Designing a minibinder against Thermococcus gamma-glutamylcyclotransferase

This site on the gamma-glutamylcyclotransferase from Thermococcus mixes aliphatic and aromatic side chains with acidic ones, spread over loops, helices and strands. A binder has to cover the nonpolar surface while leaving charged groups either a partner or access to water. All structures here are computed, and the effect of each change is inferred from a prediction of the interface, with nothing measured.

Target sequence: MVMKIAVYSTLRKGKPLHGYLRDGKFLGEEWIEGYDLYVDVLPYAVKGKRRLKVEVYEVSRETFEEINHMEVNAGYKPVEVDTRFDRTILWKWGA

Starting binder, 93 residues: SSPRDRRRGREIEREARRIAREVERSGVVSRRILRELREMLEGLRRLKRRGAISRRLKRVVKNLLRTILANVDHAPHLVLVIVDISAVLGPDR

Backbone model:
């Protein structure tokens, strides 16, 4: 079973946590609507009126669950977003 | 917050400033500094549970995290500690 995820910060190509994607397949870059990006110490997305540039990957269910555990532990919440690759999960700031 | 909580917050502020200076000078996060960051994380978690993280403490620790990100290669283990500390402090509001 495969899942699609959209990443915009530490999981992006060339960023420190990219290794969490393991053998994930890069599908492309995309702008998604309805998110504002803020930079505090690290970037975080909140629901808003702007666009957010993301990298979209196809990952195994096992890889998705490991990423989700890490993200939720860090205070992020998984949400479904529309991309040209159909149903995709993004981690927005959970507050 | 209690006087004990305020003292602990001031201790963390001093540690954060010291670590920032060391990292700026050296450009590395040694095993010792990584351990100290993990101890800082636990101290911050305790203060958060008590509602005792002041605005100044949050600012000082975030400045430390920004200093590390600016001066040191971003190894995964280091980034995970930074993420956890940032999560405890929360976004600026």
């Amino acid at each position: 079973m495969v899942m699609k995820i959209a990443v915009y910060s530490t999981l992006r190509k060339g960023k420190p946590l990219h290794g969490y994607l393991r053998d994930g397949k890069f599908l492309g870059e995309e702008w998604i609507e309805g998110y504002d990006l803020y930079v505090d110490v690290l970037p975080y997305a909140v629901k808003g009126k702007r666009r957010l540039k993301v990298e979209v990957y196809e990952v195994s269910r096992e890889t998705f669950e490991e990423i989700n555990h890490m993200e939720v532990n860090a205070g992020y919440k998984p949400v479904e977003v529309d991309t040209r690759f159909d149903r995709t999960i993004l981690w927005k700031w959970g507050a | 917050s209690s006087p004990r909580d305020r003292r602990r917050g001031r201790e963390i502020e001093r540690e954060a400033r010291r670590i920032a200076r060391e990292v700026e000078r050296s450009g590395v996060v040694s095993r010792r500094i990584l351990r100290e960051l993990r101890e800082m994380l636990e101290g911050l978690r305790r203060l958060k549970r008590r509602g005792a993280i002041s605005r100044r403490l949050k600012r000082v620790v975030k400045n430390l995290l920004r200093t590390i990100l600016a001066n040191v290669d971003h190894a995964p283990h280091l980034v995970l500690v930074i993420v956890d500390i940032s999560a405890v402090l929360g976004p600026d509001r």

The binder begins as the working design, and each new design is made from and compared with the working design of the moment. At the outset its third helix faces the target's D40 and V41, while its fourth runs past the target's P16, L17, L42 and A74.

L69K, in the third helix, ranks lower. The leucine rests against the target's V41, and with lysine the binder can no longer be placed with confidence. A charge is probably unwelcome beside that nonpolar side chain, though there are no reliable new contacts to confirm it.

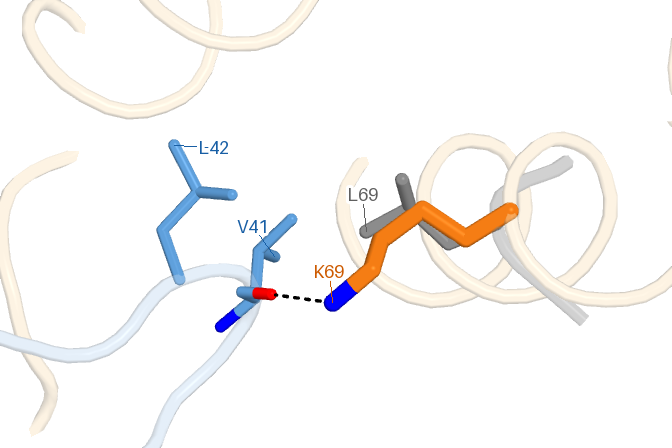
L69K near the target's V41 and L42, with the old side chain gray, the new one orange and target residues blue. Here and below, any dashes link polar atoms that lie close in one sampled model; the description keeps to bonds found in a majority of the models.

With V83K, in the fourth helix, the design ranks far higher. Valine touches only the target's L42. Lysine keeps that contact, extends along A74 and forms a salt bridge with E71. Its methylene chain apparently serves the nonpolar surface while its amine reaches an acid that valine cannot pair with. V83K enters the working design.

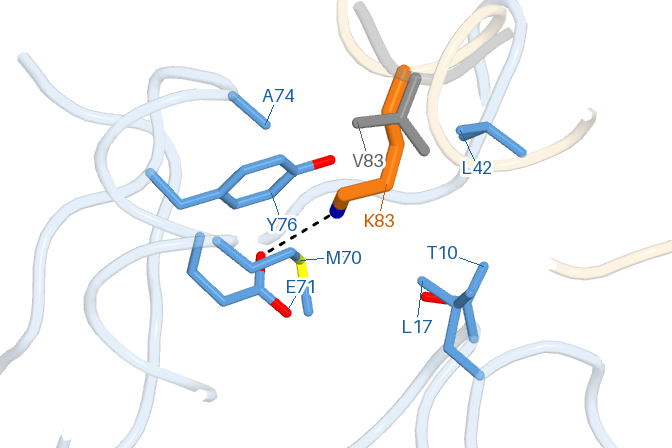
V83K with the target's L42, E71, A74 and their neighbors.

Changing P76F and P91F together ranks far lower. On the fourth helix, P76 only grazes the target's P16 and L17, whereas phenylalanine lies against L17 and Y20. In the loop after that helix, position 91 leaves the target's Y44 and W93 for V41. The binder's L80 also loses the target's M70, and K62 loses V41. New contacts form elsewhere, but the rearrangement seems to cost more than it gains, and either change could be responsible.

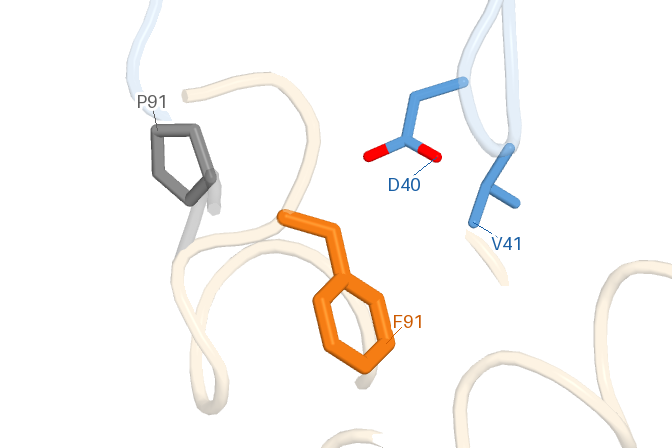
P91F near the target's D40 and V41, with the old binder overlaid on the new pose.

The design carrying H74Q and S86A ranks higher. Both positions keep their partners: loop residue 74 meets the target's P16, and residue 86 on the fourth helix meets V41. Elsewhere, the binder's R66 gains a hydrogen bond to the backbone of the target's D40, and K83 adds L17. Alanine plausibly suits a helix and a valine neighbor better than serine does, but the credit cannot be divided. Both changes are carried forward.

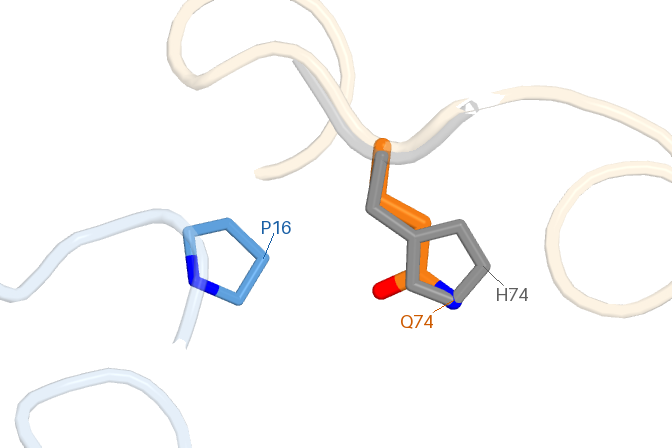
H74Q beside the target's P16.

R66K with L69A, both in the third helix, ranks far lower. Arginine offers the target's D40 a salt bridge and a backbone hydrogen bond, while lysine hardly reaches it. Alanine gives up the leucine's contact with the target's V41, and the binder's Q74 slips off P16. Keeping the positive charge is not enough to rescue this pair, although the damage may come from either change.

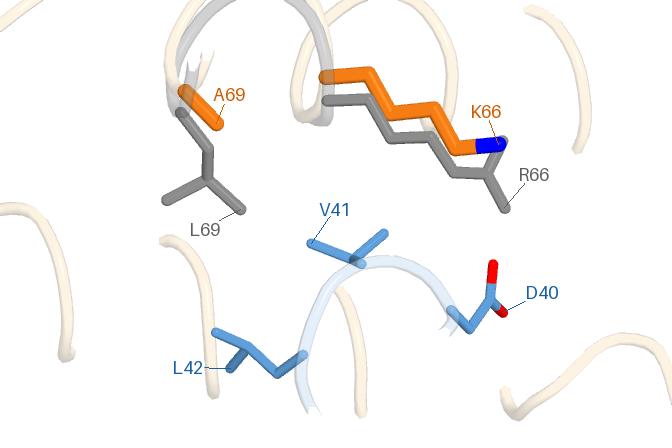
R66K and L69A facing the target's D40, V41 and L42.

D84N leaves the ranking about where it is. The aspartate, on the fourth helix, hydrogen bonds to the target's N73, whereas asparagine merely brushes N73 and A74. The binder's K83 trades the target's L17 for Y76. The hydrogen bond appears to be worth little, and the working design keeps D84.

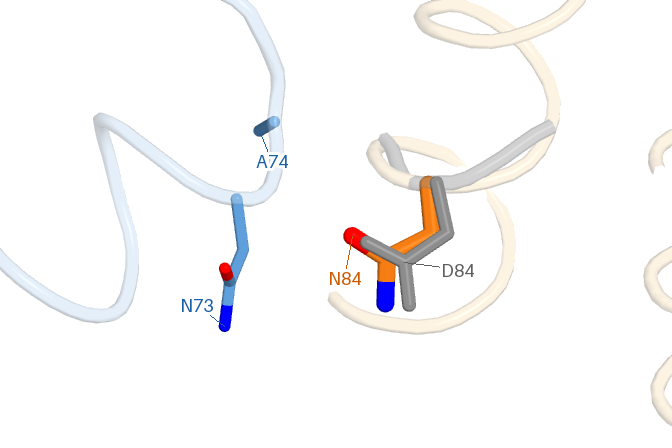
D84N beside the target's N73 and A74.

For K83T, the ranking is far lower. Lysine lies among the target's L17, L42, M70 and A74 and pairs with E71. Threonine retains only L42, and the binder's L80 loses the target's M70 as well. Like the original valine, this short, branched residue seems to lack both the reach and the charge that the position rewards.

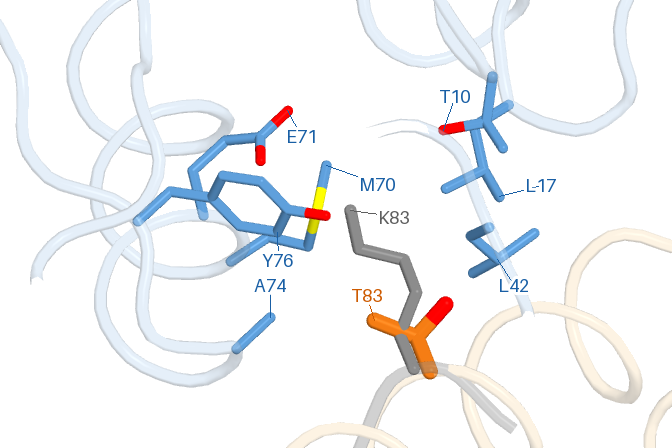
K83T with the target's L17, L42, M70, E71 and A74.

L65F, in the third helix, ranks far lower. Phenylalanine still contacts the target's V41, as leucine does, but the binder's A86 loses V41 and R66 loses its hydrogen bond to the D40 backbone. The rigid, bulkier ring may disturb how its neighbors sit around this target loop.

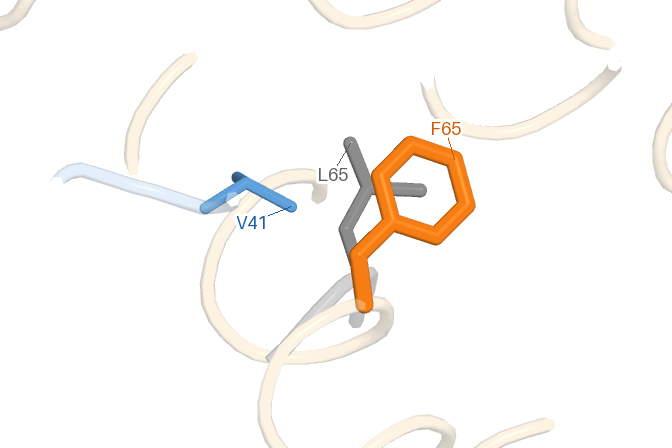
L65F against the target's V41.

The K62I design ranks lower. The lysine, also in the third helix, lies against the target's D40 and V41 and forms a salt bridge with D40. Isoleucine keeps only V41. The binder's R66 loses its own salt bridge to D40, and A86 loses V41. Leaving the target's aspartate without these charged partners is a likely cost.

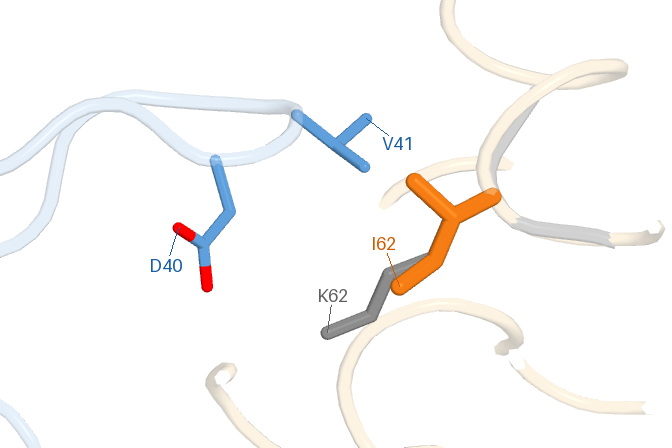
K62I next to the target's D40 and V41.

Combining K83R with P91S ranks far lower. Arginine preserves the salt bridge to the target's E71 and the contact with L42, and adds Y76 and a hydrogen bond to T10, but it gives up L17, M70 and A74. Serine scarcely meets the target's W93, where proline lies against both Y44 and W93. The binder's L69 gains L42 while A86 loses V41. Lost nonpolar contact at either changed position could explain the result.

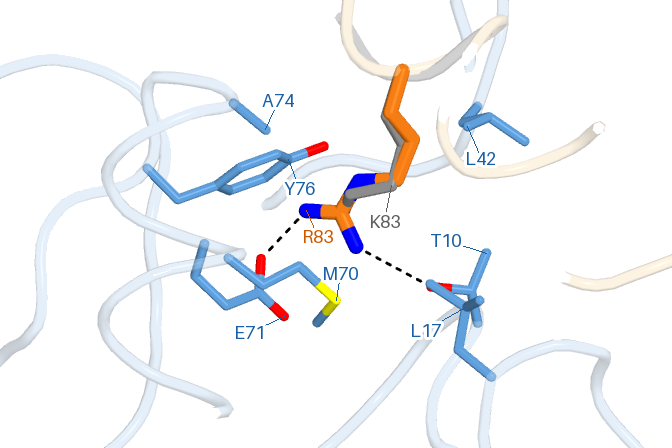
K83R with the target's T10, L42, E71, Y76 and nearby residues.

D84I ranks about level with the working design. Isoleucine replaces the hydrogen bond to the target's N73 with a glancing contact. The binder's A87 picks up the target's W93, and R66 loses its bond to the D40 backbone. With acidic, amide and nonpolar residues all faring alike, position 84 looks peripheral. The change is not kept.

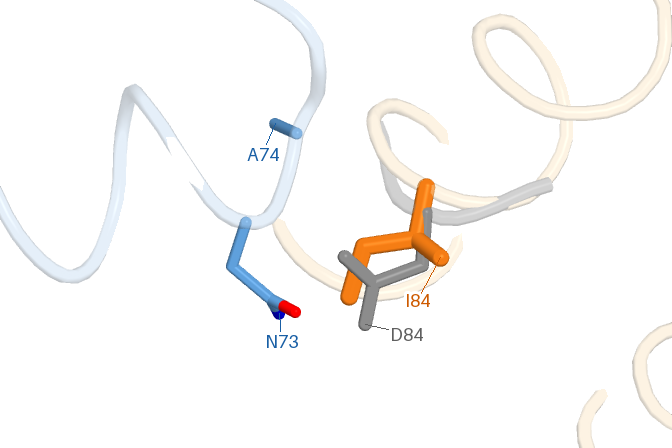
D84I beside the target's N73 and A74.

V79I, in the fourth helix, makes no real difference to the ranking. Both residues sit against the target's P16 and L17, and the extra carbon of isoleucine also reaches T10. There seems to be room for it but little to gain, so V79 stays.

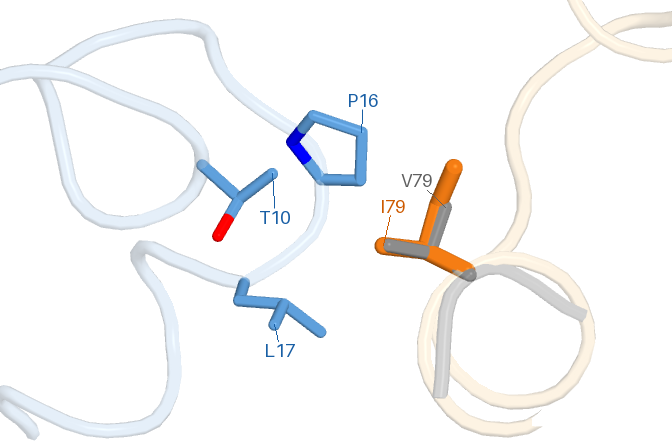
V79I against the target's T10, P16 and L17.

Together, K62R and A87M rank far lower. Arginine keeps the salt bridge to the target's D40 and the contact with V41 but no longer lies along D40. On the fourth helix, A87 touches only the target's A74, while methionine spreads over A74, G75, Y76 and W93. The binder's R66 and D84 lose their hydrogen bonds, and K83 moves from the target's L17 to Y76. The methionine may be too bulky, but its effect cannot be separated from the arginine's.

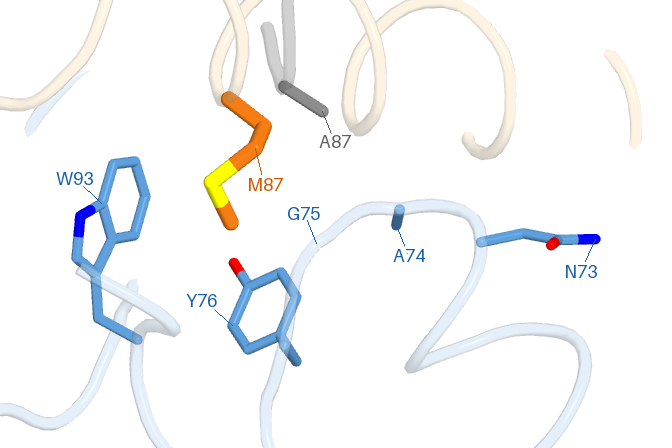
A87M among the target's A74, G75, Y76 and W93.

A87G ranks higher. Without the methyl group that rests on the target's A74, the residue only skims A74 and W93. The binder's K83 again exchanges L17 for Y76, and the R66 and D84 hydrogen bonds disappear. These same shifts accompany the previous design, so they do not explain the gain. Glycine usually destabilizes a helix, but here it may let the fourth helix settle more comfortably against the target. A87G joins the working design.

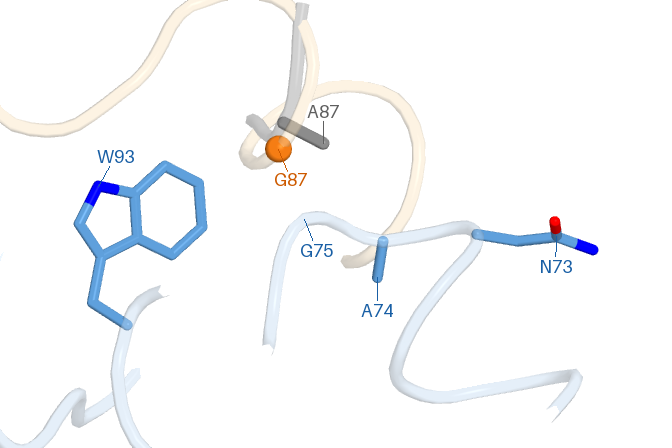
A87G near the target's A74 and W93.

A design with K62F and P76R ranks far lower. Phenylalanine covers the target's D40 and V41 but cannot form the lysine's salt bridge. Arginine reaches the target's L17 and Y20, where proline makes only slight contact with P16 and L17. The binder's A86 loses V41 as L69 regains it, and D92 moves away from the like charge of D40. The missing salt bridge echoes K62I, though replacing the proline may also contribute.

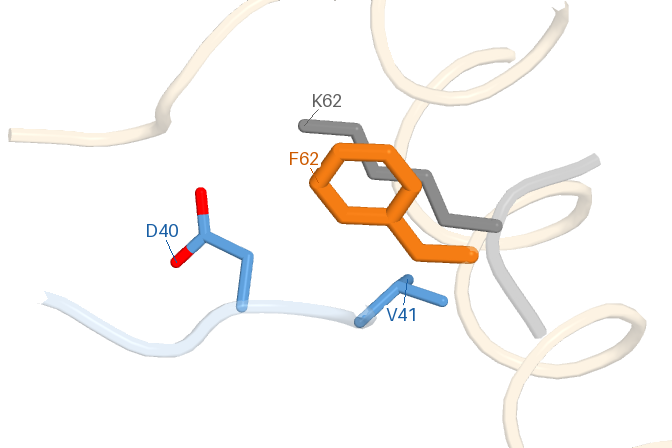
K62F next to the target's D40 and V41.

L65R ranks far lower. Leucine's contact with the target's V41 gives way to a complex whose arrangement is too uncertain to read. Taken with L65F, this suggests that the position needs both the nonpolar character and the shape of leucine.

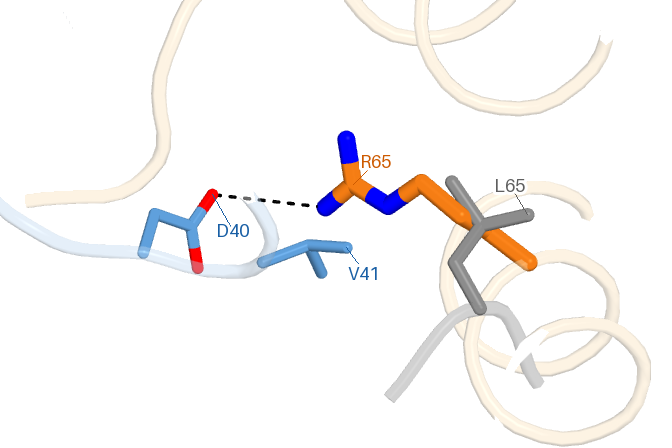
L65R near the target's D40 and V41.

The best design overall carries H74Q, V83K, S86A and A87G. It ranks far higher than the starting binder, and its interface is predicted with confidence.

Final sequence: SSPRDRRRGREIEREARRIAREVERSGVVSRRILRELREMLEGLRRLKRRGAISRRLKRVVKNLLRTILANVDQAPHLVLVIKDIAGVLGPDR

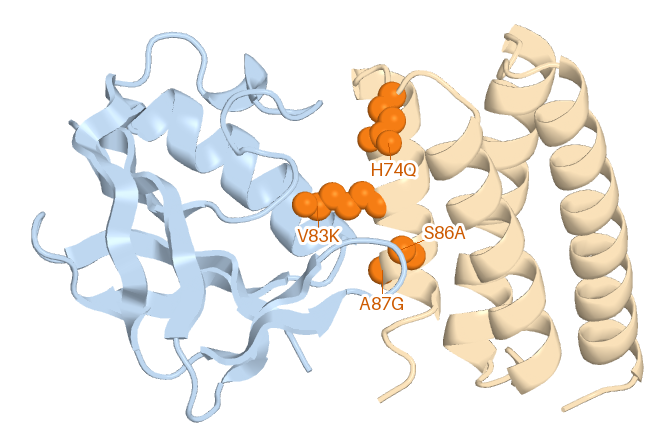
The final complex, with the target pale blue, the binder pale orange and the side chains that differ from the start as orange spheres.

The predictions favor a binder that pairs the target's acids with long basic side chains and covers the surface around them with well-fitted nonpolar groups. The clearest case is lysine at binder position 83, which lies across the target's L42, M70, A74 and Y76 and reaches E71. The target's D40 is paired with the binder's K62 and R66, and its V41 is covered by K62, L65 and A86. The binder's Q74, V79 and L80 cover the target's P16, L17, Y20 and M70, while P91 rests on Y44 and W93. Glycine is favored over alanine at 87. Position 79 accepts valine or isoleucine, and 84 tolerates varied chemistry.

The predictions argue against short side chains at binder position 83, removing the charge at 62, an aromatic ring at 65, and a positive charge at 65 or 69. Replacing R66, P76 or P91, or enlarging 87, also calls for caution, although each of these is seen only alongside another change.